The target was a DUF4375 domain-containing protein from Nitrobacteraceae.

Target sequence: MHGRHRRNDPRHPGRGHLPGRHQAGHRPRTDPMKEPAMADAPSKPSWKDLAEFDLSDPESALALVEHFHGEWYNGGFSQLFANWNRADIVLIPEALRIVGAPEAAPVVEAAIALFPDDQDDWRDIALKAMLDPASPLGNKLWDLNGSLGDLEDVIQQAAEAFELKLSEDEDL

Starting nanobody, numbered sequentially along the chain: EVQLVESGGGLVQAGGSLRLSCVASGIIIEDKVLAWYRQPPGNERDWVATIYDDETGYADSVKGRFTVSRDNAKNTLYLQMNSLEPEDTATYYCWDLPRNIWGQGTLVTVSS

Predicted complex (target, then binder):
């Protein structure tokens, strides 16, 4: 992920105002990952540098779900947890509930529960599981990737309906 | 859609070398988690190697003999296999782990 564009895509909003409320880079999961270029070295600016989502703002909740889905689709829970800080990851389940996909929240909560809650940075643990998918943690994350994949249509439909509702409200 | 196509398998004598290729289409592999798995005859698939960015991981049975790498310009993943042993005989698959996409596989047979 290179530049600082709305969803295209990396990125973050100030409080209560998310630029790039449009869908950026997310879609049905039959799509290849040829959507907008994403994934950069840690020194590159991105939505991670703006990672204070405000779930009281519906557009922020939608943005978090869209960014979560893009990262998860690109590299599963292992990549998500290697690239995001814990503070953003722990918001994902409630964002899913807000957007209208509550069925997906327990799957993400189960993935979160596999990681230590006394560390803000899960990168080394997640990378180890990613690079050794036969490890116990790697296997558990693989199973949870499957469970979330079974819900991908639910998440997509919820996000689309939620986004439409927000667009109608803002046009007035 | 994502497709992965393996090639480079064949018959080789023990101690020999082979390089497997996995050409990807429908994704850009530069920043993806990709893996090699193998399925020995009559057995389940076993993990061989993983690459993500510049990081690699290997199963203990292949460490020091196998090297995973990629060529981003050709959108191709490689597995260099050296010092091959008869127990390396298997169908080798590349795998896009998060999307659960497998290639058709390429057969490697190592004879004594």
């Amino acid at each position: 992920m290179h530049g600082r564009h709305r969803r295209n895509d990396p990125r973050h909003p100030g409080r209560g105002h998310l630029p790039g409320r449009h869908q950026a880079g997310h879609r049905p999961r039959t799509d290849p990952m040829k959507e907008p270029a994403m994934a950069d070295a840690p020194s590159k600016p991105s939505w991670k540098d703006l990672a204070e989502f405000d779930l009281s703002d519906p557009e922020s909740a939608l943005a978090l779900v869209e960014h979560f889905h893009g990262e998860w689709y690109n590299g599963g829970f292992s990549q998500l947890f290697a690239n995001w800080n814990r503070a953003d990851i722990v918001l994902i389940p409630e964002a899913l509930r807000i957007v209208g996909a509550p069925e997906a929240a327990p799957v993400v909560e189960a993935a979160i529960a596999l990681f230590p809650d006394d560390q803000d940075d899960w990168r080394d643990i997640a990378l180890k599981a990613m690079l050794d998918p036969a490890s116990p943690l790697g296997n558990k994350l693989w199973d949870l990737n499957g469970s979330l994949g079974d819900l991908e249509d639910v998440i997509q439909q919820a996000a689309e309906a939620f986004e439409l509702k927000l667009s109608e409200d803002e046009d007035l | 859609e994502v497709q992965l196509v393996e090639s480079g398998g064949g018959l080789v004598q023990a101690g020999g070398s082979l390089r497997l290729s996995c050409v990807a289409s429908g994704i850009i592999i530069e920043d993806k988690v990709l893996a090699w798995y193998r399925q020995p005859p009559g057995n389940e698939r076993d993990w061989v190697a993983t690459i993500y960015d510049d990081e690699t991981g290997y199963a203990d049975s292949v460490k020091g003999r196998f090297t995973v790498s990629r060529d981003n310009a050709k959108n191709t993943l490689y597995l260099q296999m050296n010092s091959l042993e008869p127990e390396d005989t298997a169908t080798y698959y590349c795998w896009d782990l998060p999307r659960n996409i497998w290639g058709q596989g390429t057969l490697v047979t190592v004879s004594s």

Every structure and binding outcome here was computed, not measured.

With E55D+G57A present, the binder's predicted hold on the target loosened greatly. In CDR2, Glu55 had rested against target Leu131, which Gly57 only grazed. The mutant could not be placed reliably, so its contacts were unknown. Aspartate has less reach than glutamate, and alanine adds a methyl group where there was no side chain, so either could have disturbed the fit.

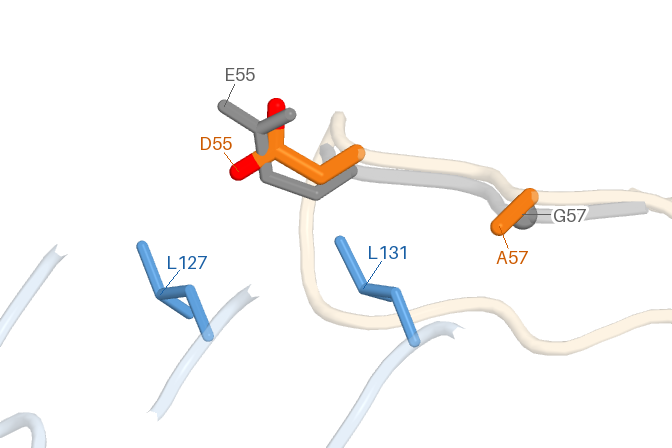
E55D+G57A is overlaid on the earlier pose near target Leu127 and Leu131, with old side chains gray, new ones orange and target residues blue. Throughout, dashed lines are the polar contacts of just the one model drawn; some don't hold up in repeat predictions, and the text doesn't count them.

In the computational screen, K32Y+G57L was predicted to weaken binding severely. Lys32 in CDR1 had lain against target Asn74 and hydrogen-bonded to it, a role that a rigid tyrosine might struggle to copy. Leucine also put bulk at position 57, beside target Leu131. No dependable complex emerged to separate these effects.

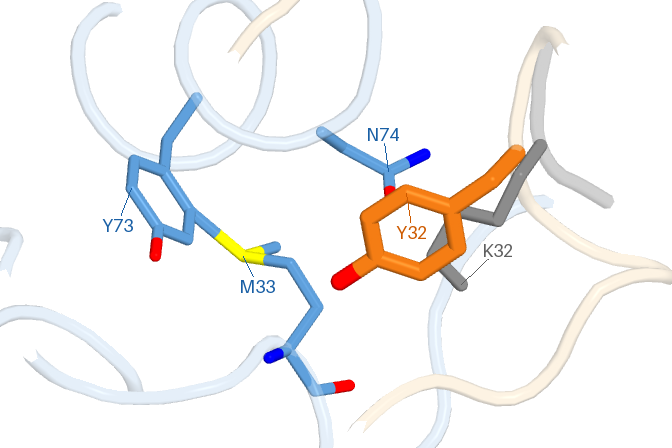
K32Y is overlaid on the earlier pose near target Met33, Tyr73 and Asn74.

Introducing D31E+G57S brought a steep decline in predicted binding. Asp31 in CDR1 had only brushed target Met38, Asn74 and Gln79, and glutamate kept its charge, yet the mutant found no convincing binding mode. Every Gly57 replacement had now fared badly, suggesting a need for glycine's small size or backbone freedom, although none was tested alone.

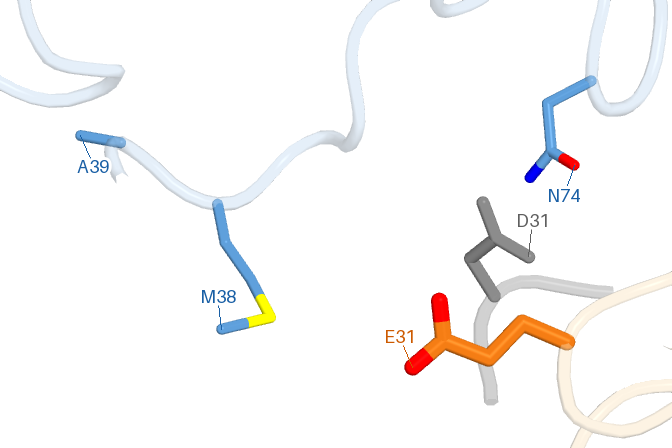
D31E is shown with target Met38, Ala39 and Asn74.

For the T50L+Y52I+N100T mutant, predicted affinity fell far below that of the running best, still the starting design. Tyr52 in CDR2 had pressed against target Gln79, Leu127 and Met130 while hydrogen-bonding to Asn83. Thr50 had touched target Leu131, and Asn100 in CDR3 had met target Trp142. Isoleucine lacks both tyrosine's ring and its hydroxyl, making it a plausible culprit, but with three substitutions and no trustworthy pose, the cause stayed open.

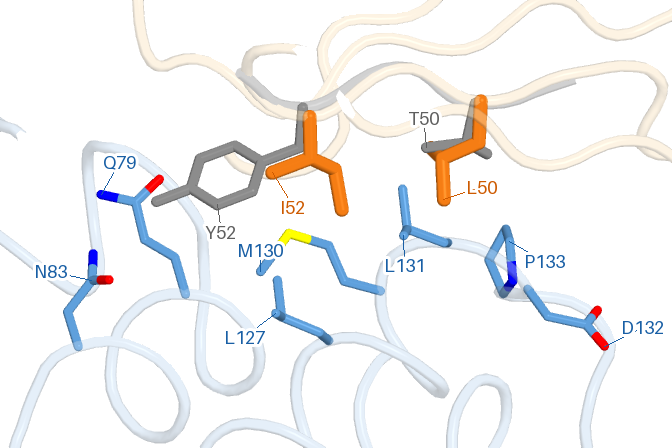
Y52I and T50L are overlaid on the earlier pose near target Gln79, Asn83, Leu127, Met130 and Leu131.

With E30R+W95F+N100D installed, the nanobody was predicted to be a superior binder. The pose shifted, and in CDR3 the smaller Phe95 kept the contact that Trp95 had made with target Trp142, while Asp100 gave up Asn100's contact with that ring. Position 30 in CDR1 had no consistent partner before or after its charge reversal. The contacts did not explain the gain, and all three substitutions were carried forward as the new running best.

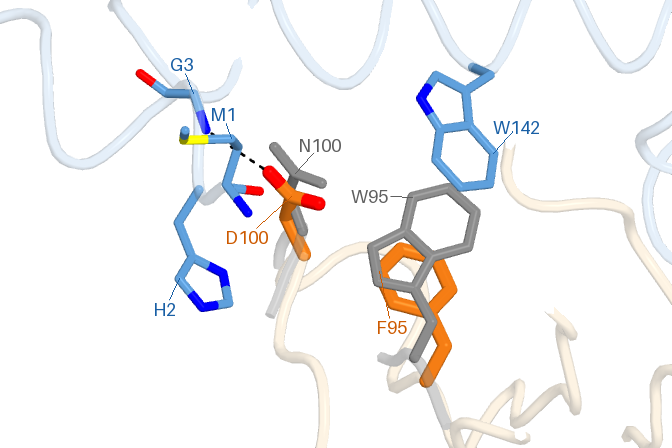
N100D and W95F are shown with target Met1, His2, Gly3 and Trp142.

In simulations of the complex, the K32R+L97Y mutant was predicted to bind less favorably than the running best. In CDR3, Tyr97 kept Leu97's contact with target Trp142 and added a hydrogen bond to Asn145, and as the binder moved, its Trp102 reached target Pro10. However, Arg32 only skimmed target Asn74, losing Lys32's hydrogen bond, and binder Arg99 lost its bond to the Asn74 backbone. The losses around Asn74 may have outweighed the gains.

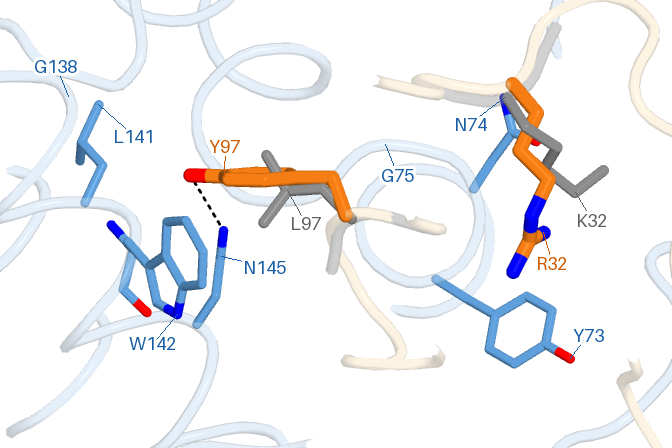
L97Y and K32R are shown near target Tyr73, Asn74, Trp142 and Asn145, with the old binder overlaid on the new pose.

With Y52E present, the modelled grip on the target slackened drastically, and no credible complex formed. This single substitution isolated the importance of Tyr52. Its ring had covered target Leu127, Met130 and Gln79, and it had hydrogen-bonded to Asn83. Glutamate probably failed because it removed that broad surface and brought a charge to a partly nonpolar patch.

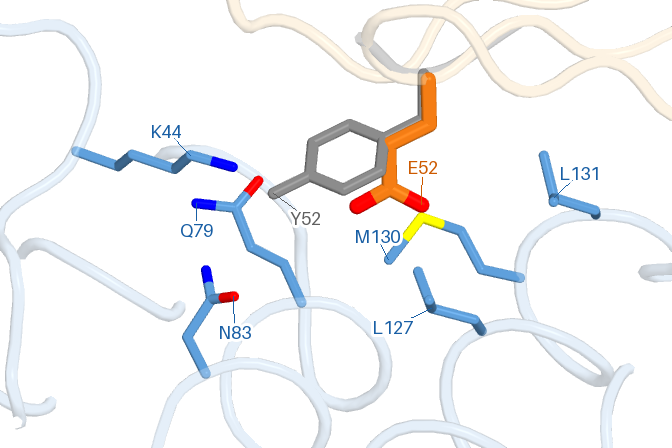
Y52E is overlaid on the earlier pose near target Gln79, Asn83, Leu127 and Met130.

The screen predicted that D31N+V33Y would weaken binding greatly. Asp31 had lightly touched target Asn74 and Gln79, and asparagine kept its shape while removing its charge. Val33, also in CDR1, had nestled against target Met130, where a tyrosine ring may not have fitted. The mutant's placement was too uncertain to confirm this.

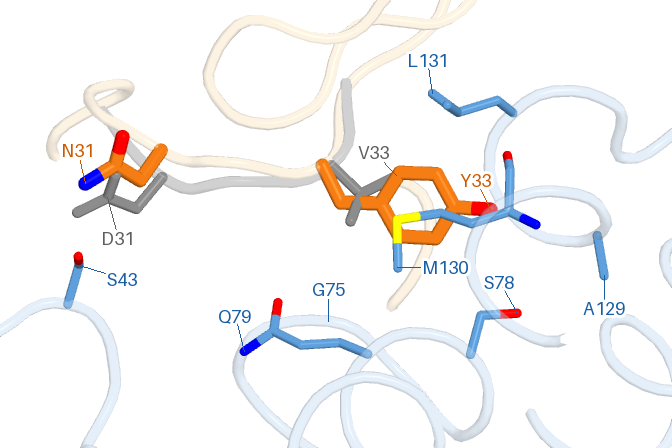
V33Y and D31N are overlaid on the earlier pose near target Gly75, Gln79 and Met130.

Introducing I27L+L97E produced a large drop in predicted binding and left the pose unresolved. Ile27 in CDR1 had no regular target contact, whereas Leu97 had leaned on target Trp142. Placing a carboxylate beside that aromatic ring seemed the likelier cost, though an effect of Leu27 on loop shape could not be excluded.

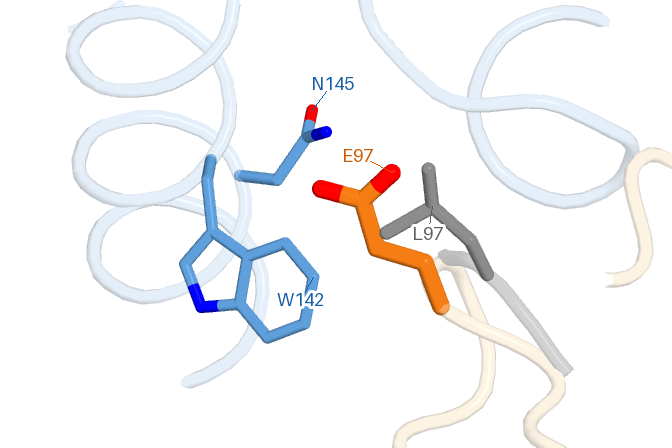
L97E is overlaid on the earlier pose near target Trp142 and Asn145.

For the E55L+R99K mutant, computed affinity rose above the running best. Leu55 met target Leu127 as well as Leu131, a natural match of nonpolar side chains. In CDR3, Lys99 stayed against target Tyr73 and formed a salt bridge with Glu152, in place of Arg99's hydrogen bonds to the Tyr73 and Asn74 backbone. In the shifted pose, binder Lys32 bonded to the backbone of target Tyr73, and binder Val33 gained a backbone-to-backbone bond with Asn74 and a contact with Gly75, while binder Thr50 left Leu131. Either substitution could have driven the gain, and both joined the running best.

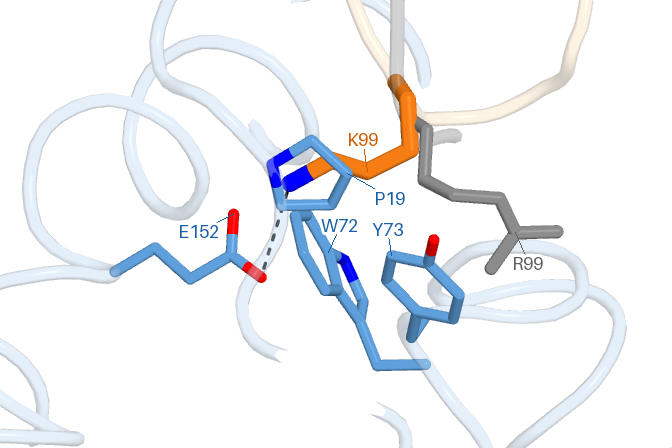
R99K is shown near target Trp72, Tyr73 and Glu152, with the old binder overlaid on the new pose.

With I101F installed, the nanobody was predicted to be an equivalent binder. Neither isoleucine nor phenylalanine at this CDR3 position engaged the target consistently. The pose moved, but the added ring apparently had nothing to grip, and Ile101 was retained.

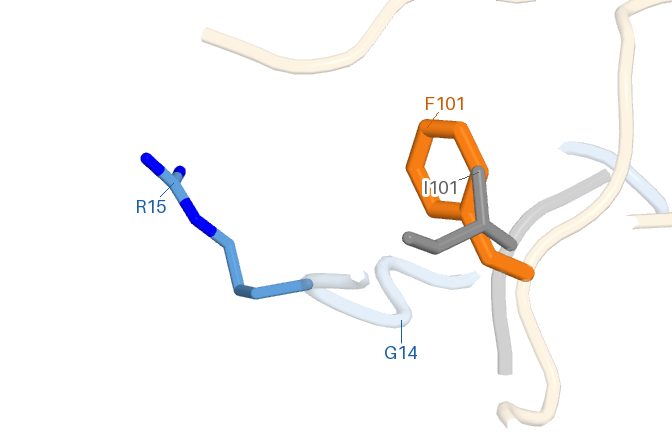
I101F is shown near target Gly14 and Arg15, with the old binder overlaid on the new pose.

In simulations, the L97P mutant was predicted to bind more favorably than the running best. Proline gave up leucine's contact with target Trp142 and only grazed the target from Tyr73 to Gly76, but the binder resettled. Its Lys32 switched its hydrogen bond from the backbone of target Tyr73 to that of Asn74. Binder Val33 traded its bond to Asn74 and its packing against Gln79 for a backbone hydrogen bond to Gln79, and binder Thr50 regained Leu131. Proline restricts the backbone, so next to Pro98 it may have held CDR3 in a more suitable shape. It was carried forward.

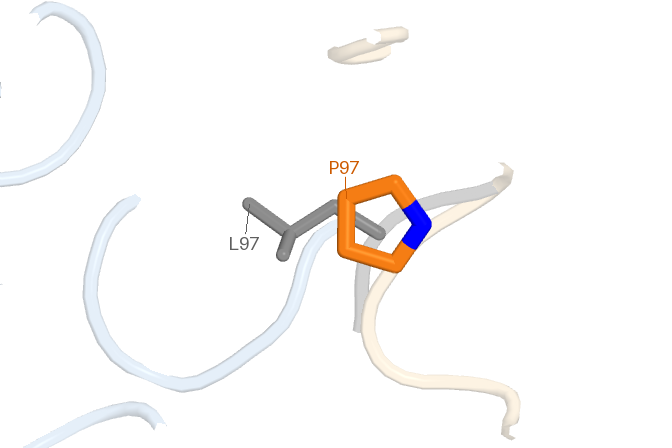
L97P is shown with the old binder overlaid on the new pose, with no target residue close enough to be drawn.

With D100Q present, the predicted hold on the target loosened sharply. Asp100 had by now come to lie against target Arg6, where a negative charge plausibly helped. Gln100 instead settled on target Trp142 and hydrogen-bonded to its backbone, and binder Asp53 gained a salt bridge with target Lys44. But the rearrangement cost binder Pro98 its contacts with target Trp72 and Tyr73, and binder Val33 its bond to Gln79. The new contacts seemed to come at the expense of more valuable ones.

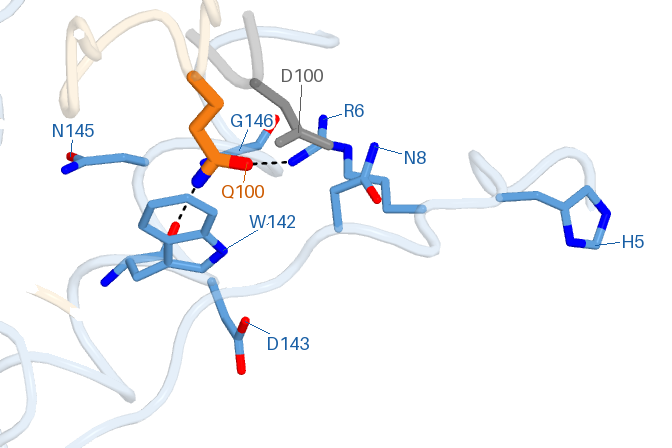
D100Q is shown with target Arg6, Trp142, Asp143 and Asn145.

In the screen, V33M+L55W was predicted to weaken binding by a wide margin. Met33 still touched target Gly75 and Met130 but lacked Val33's backbone bond to Gln79. Trp55 reached the same target leucines as Leu55, while binder Tyr52 lost target Leu127. The larger side chains gained no new partners and may have pushed the binder out of its close fit.

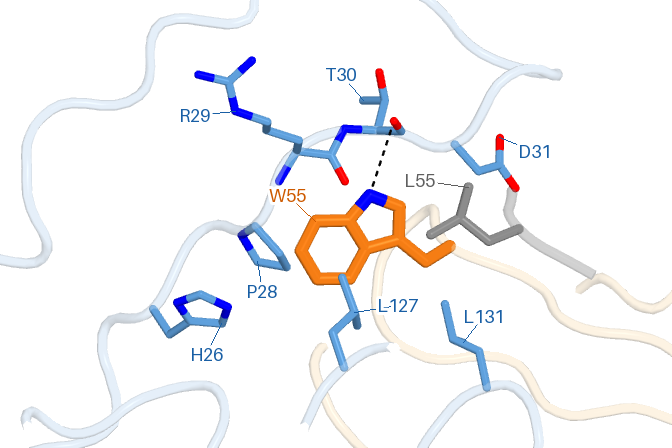
L55W is shown with target Leu127, Leu131 and nearby residues including His26 and Pro28.

Introducing F95M+P98T led to a major decline in predicted binding. Pro98 in CDR3 had fitted against target Trp72, Tyr73, Gly75, Gly76 and Asn145, whereas Thr98 kept only the glycines. Met95 still met target Trp142, as did binder Pro97 after the pose shifted, but binder Val33 lost target Gly75 and its bond to Gln79. Proline rings sit well against aromatic side chains, so losing Pro98 probably mattered, though the flexible Met95 may also have contributed.

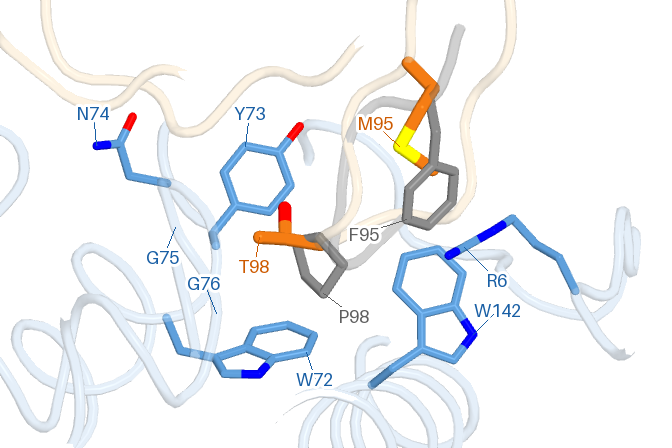
P98T and F95M are shown with target Trp72, Tyr73, Gly75, Gly76 and Trp142.

For the Y52V+P98Y mutant, predicted affinity fell steeply, and no reliable arrangement was found. Valine was probably too short to span the surface covered by Tyr52, which now included target Pro42, and its side chain could not bond to Asn83. Tyrosine at position 98 put a large ring where compact proline had approached target Gly75 and Gly76.

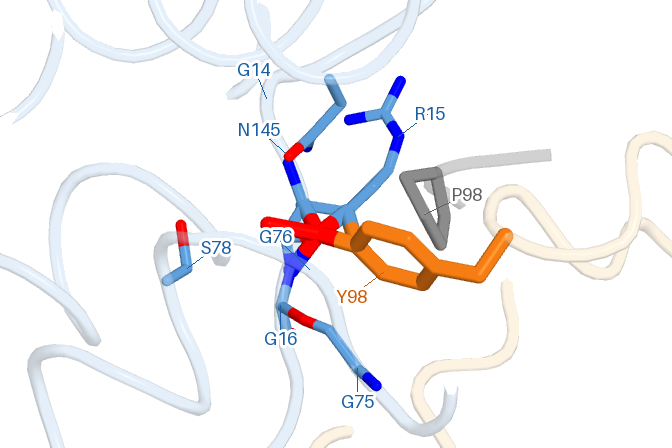
P98Y is shown with target Gly75, Gly76, Ser78 and Asn145.

With Y52R+Y58F+P98L installed, the nanobody was predicted to be a far inferior binder, with no well-defined pose. Tyr58 in CDR2 had only brushed target Leu131, so losing its hydroxyl looked minor. Arg52 brought a charge toward target Leu127 and Met130, and Leu98 removed the ring that had met target Trp72 and Tyr73. The result fitted the other replacements at positions 52 and 98 without isolating either.

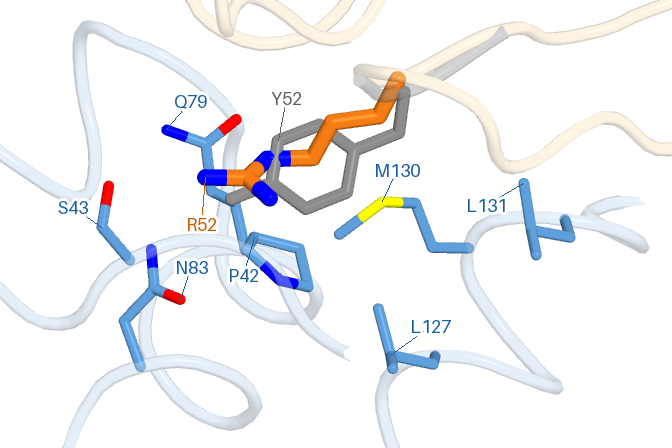
Y52R is overlaid on the earlier pose near target Pro42, Gln79, Asn83, Leu127 and Met130.

In simulations, the T50Y+D100Q mutant was predicted to bind far less favorably than the running best. Tyr50 touched target Leu131 as threonine had, and Gln100 again left target Arg6 for Trp142, but the binder adopted a different pose altogether. Because D100Q alone had been very costly, the result said little about Tyr50 beyond its failure to compensate.

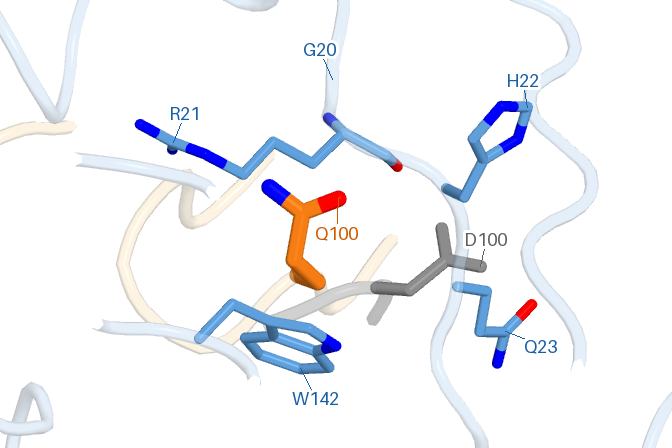
D100Q is shown near target Trp142 and the stretch from Gly20 to Gln23, with the old binder overlaid on the new pose.

The best design overall carried E30R+E55L+W95F+L97P+R99K+N100D. It was predicted to bind far better than the starting nanobody, with a confidently modelled interface.

Final sequence: EVQLVESGGGLVQAGGSLRLSCVASGIIIRDKVLAWYRQPPGNERDWVATIYDDLTGYADSVKGRFTVSRDNAKNTLYLQMNSLEPEDTATYYCFDPPKDIWGQGTLVTVSS

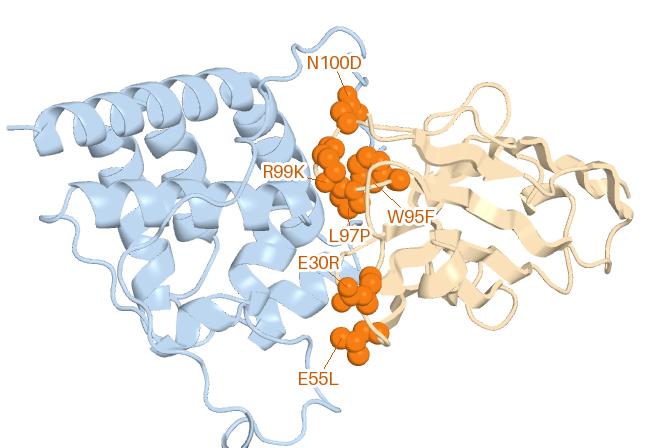
The final complex is shown with the target pale blue, the binder pale orange and the side chains that differ from the start as orange spheres.

The predictions favored a binder that covered the target's nonpolar patch at Leu127, Met130 and Leu131. This called for tyrosine at position 52, which also hydrogen-bonded to target Asn83, and modestly sized neighbors in Val33, Thr50 and Leu55. Framework Trp47 extended the coverage to target Asp132 and Pro133. Along the target stretch from Trp72 to Gln79, the favored design combined hydrogen bonds from Lys32, Lys99 and the backbones of Asp31 and Val33 with a compact Pro98, preceded by a Pro97 that probably shaped the loop. Aromatic Phe95 and framework Tyr37 met target Trp142, and aspartate at position 100, beside target Arg6, was strongly preferred to glutamine.

The clearest changes to avoid were Y52E and D100Q, each tested alone. Other replacements of Tyr52, any replacement of Gly57 or Pro98, extra bulk at position 33 and a negative charge at position 97 were also disfavored, though only in combinations. Added contacts did not pay off in the predictions when the binder also lost its fit along the target's Trp72 to Gln79 stretch.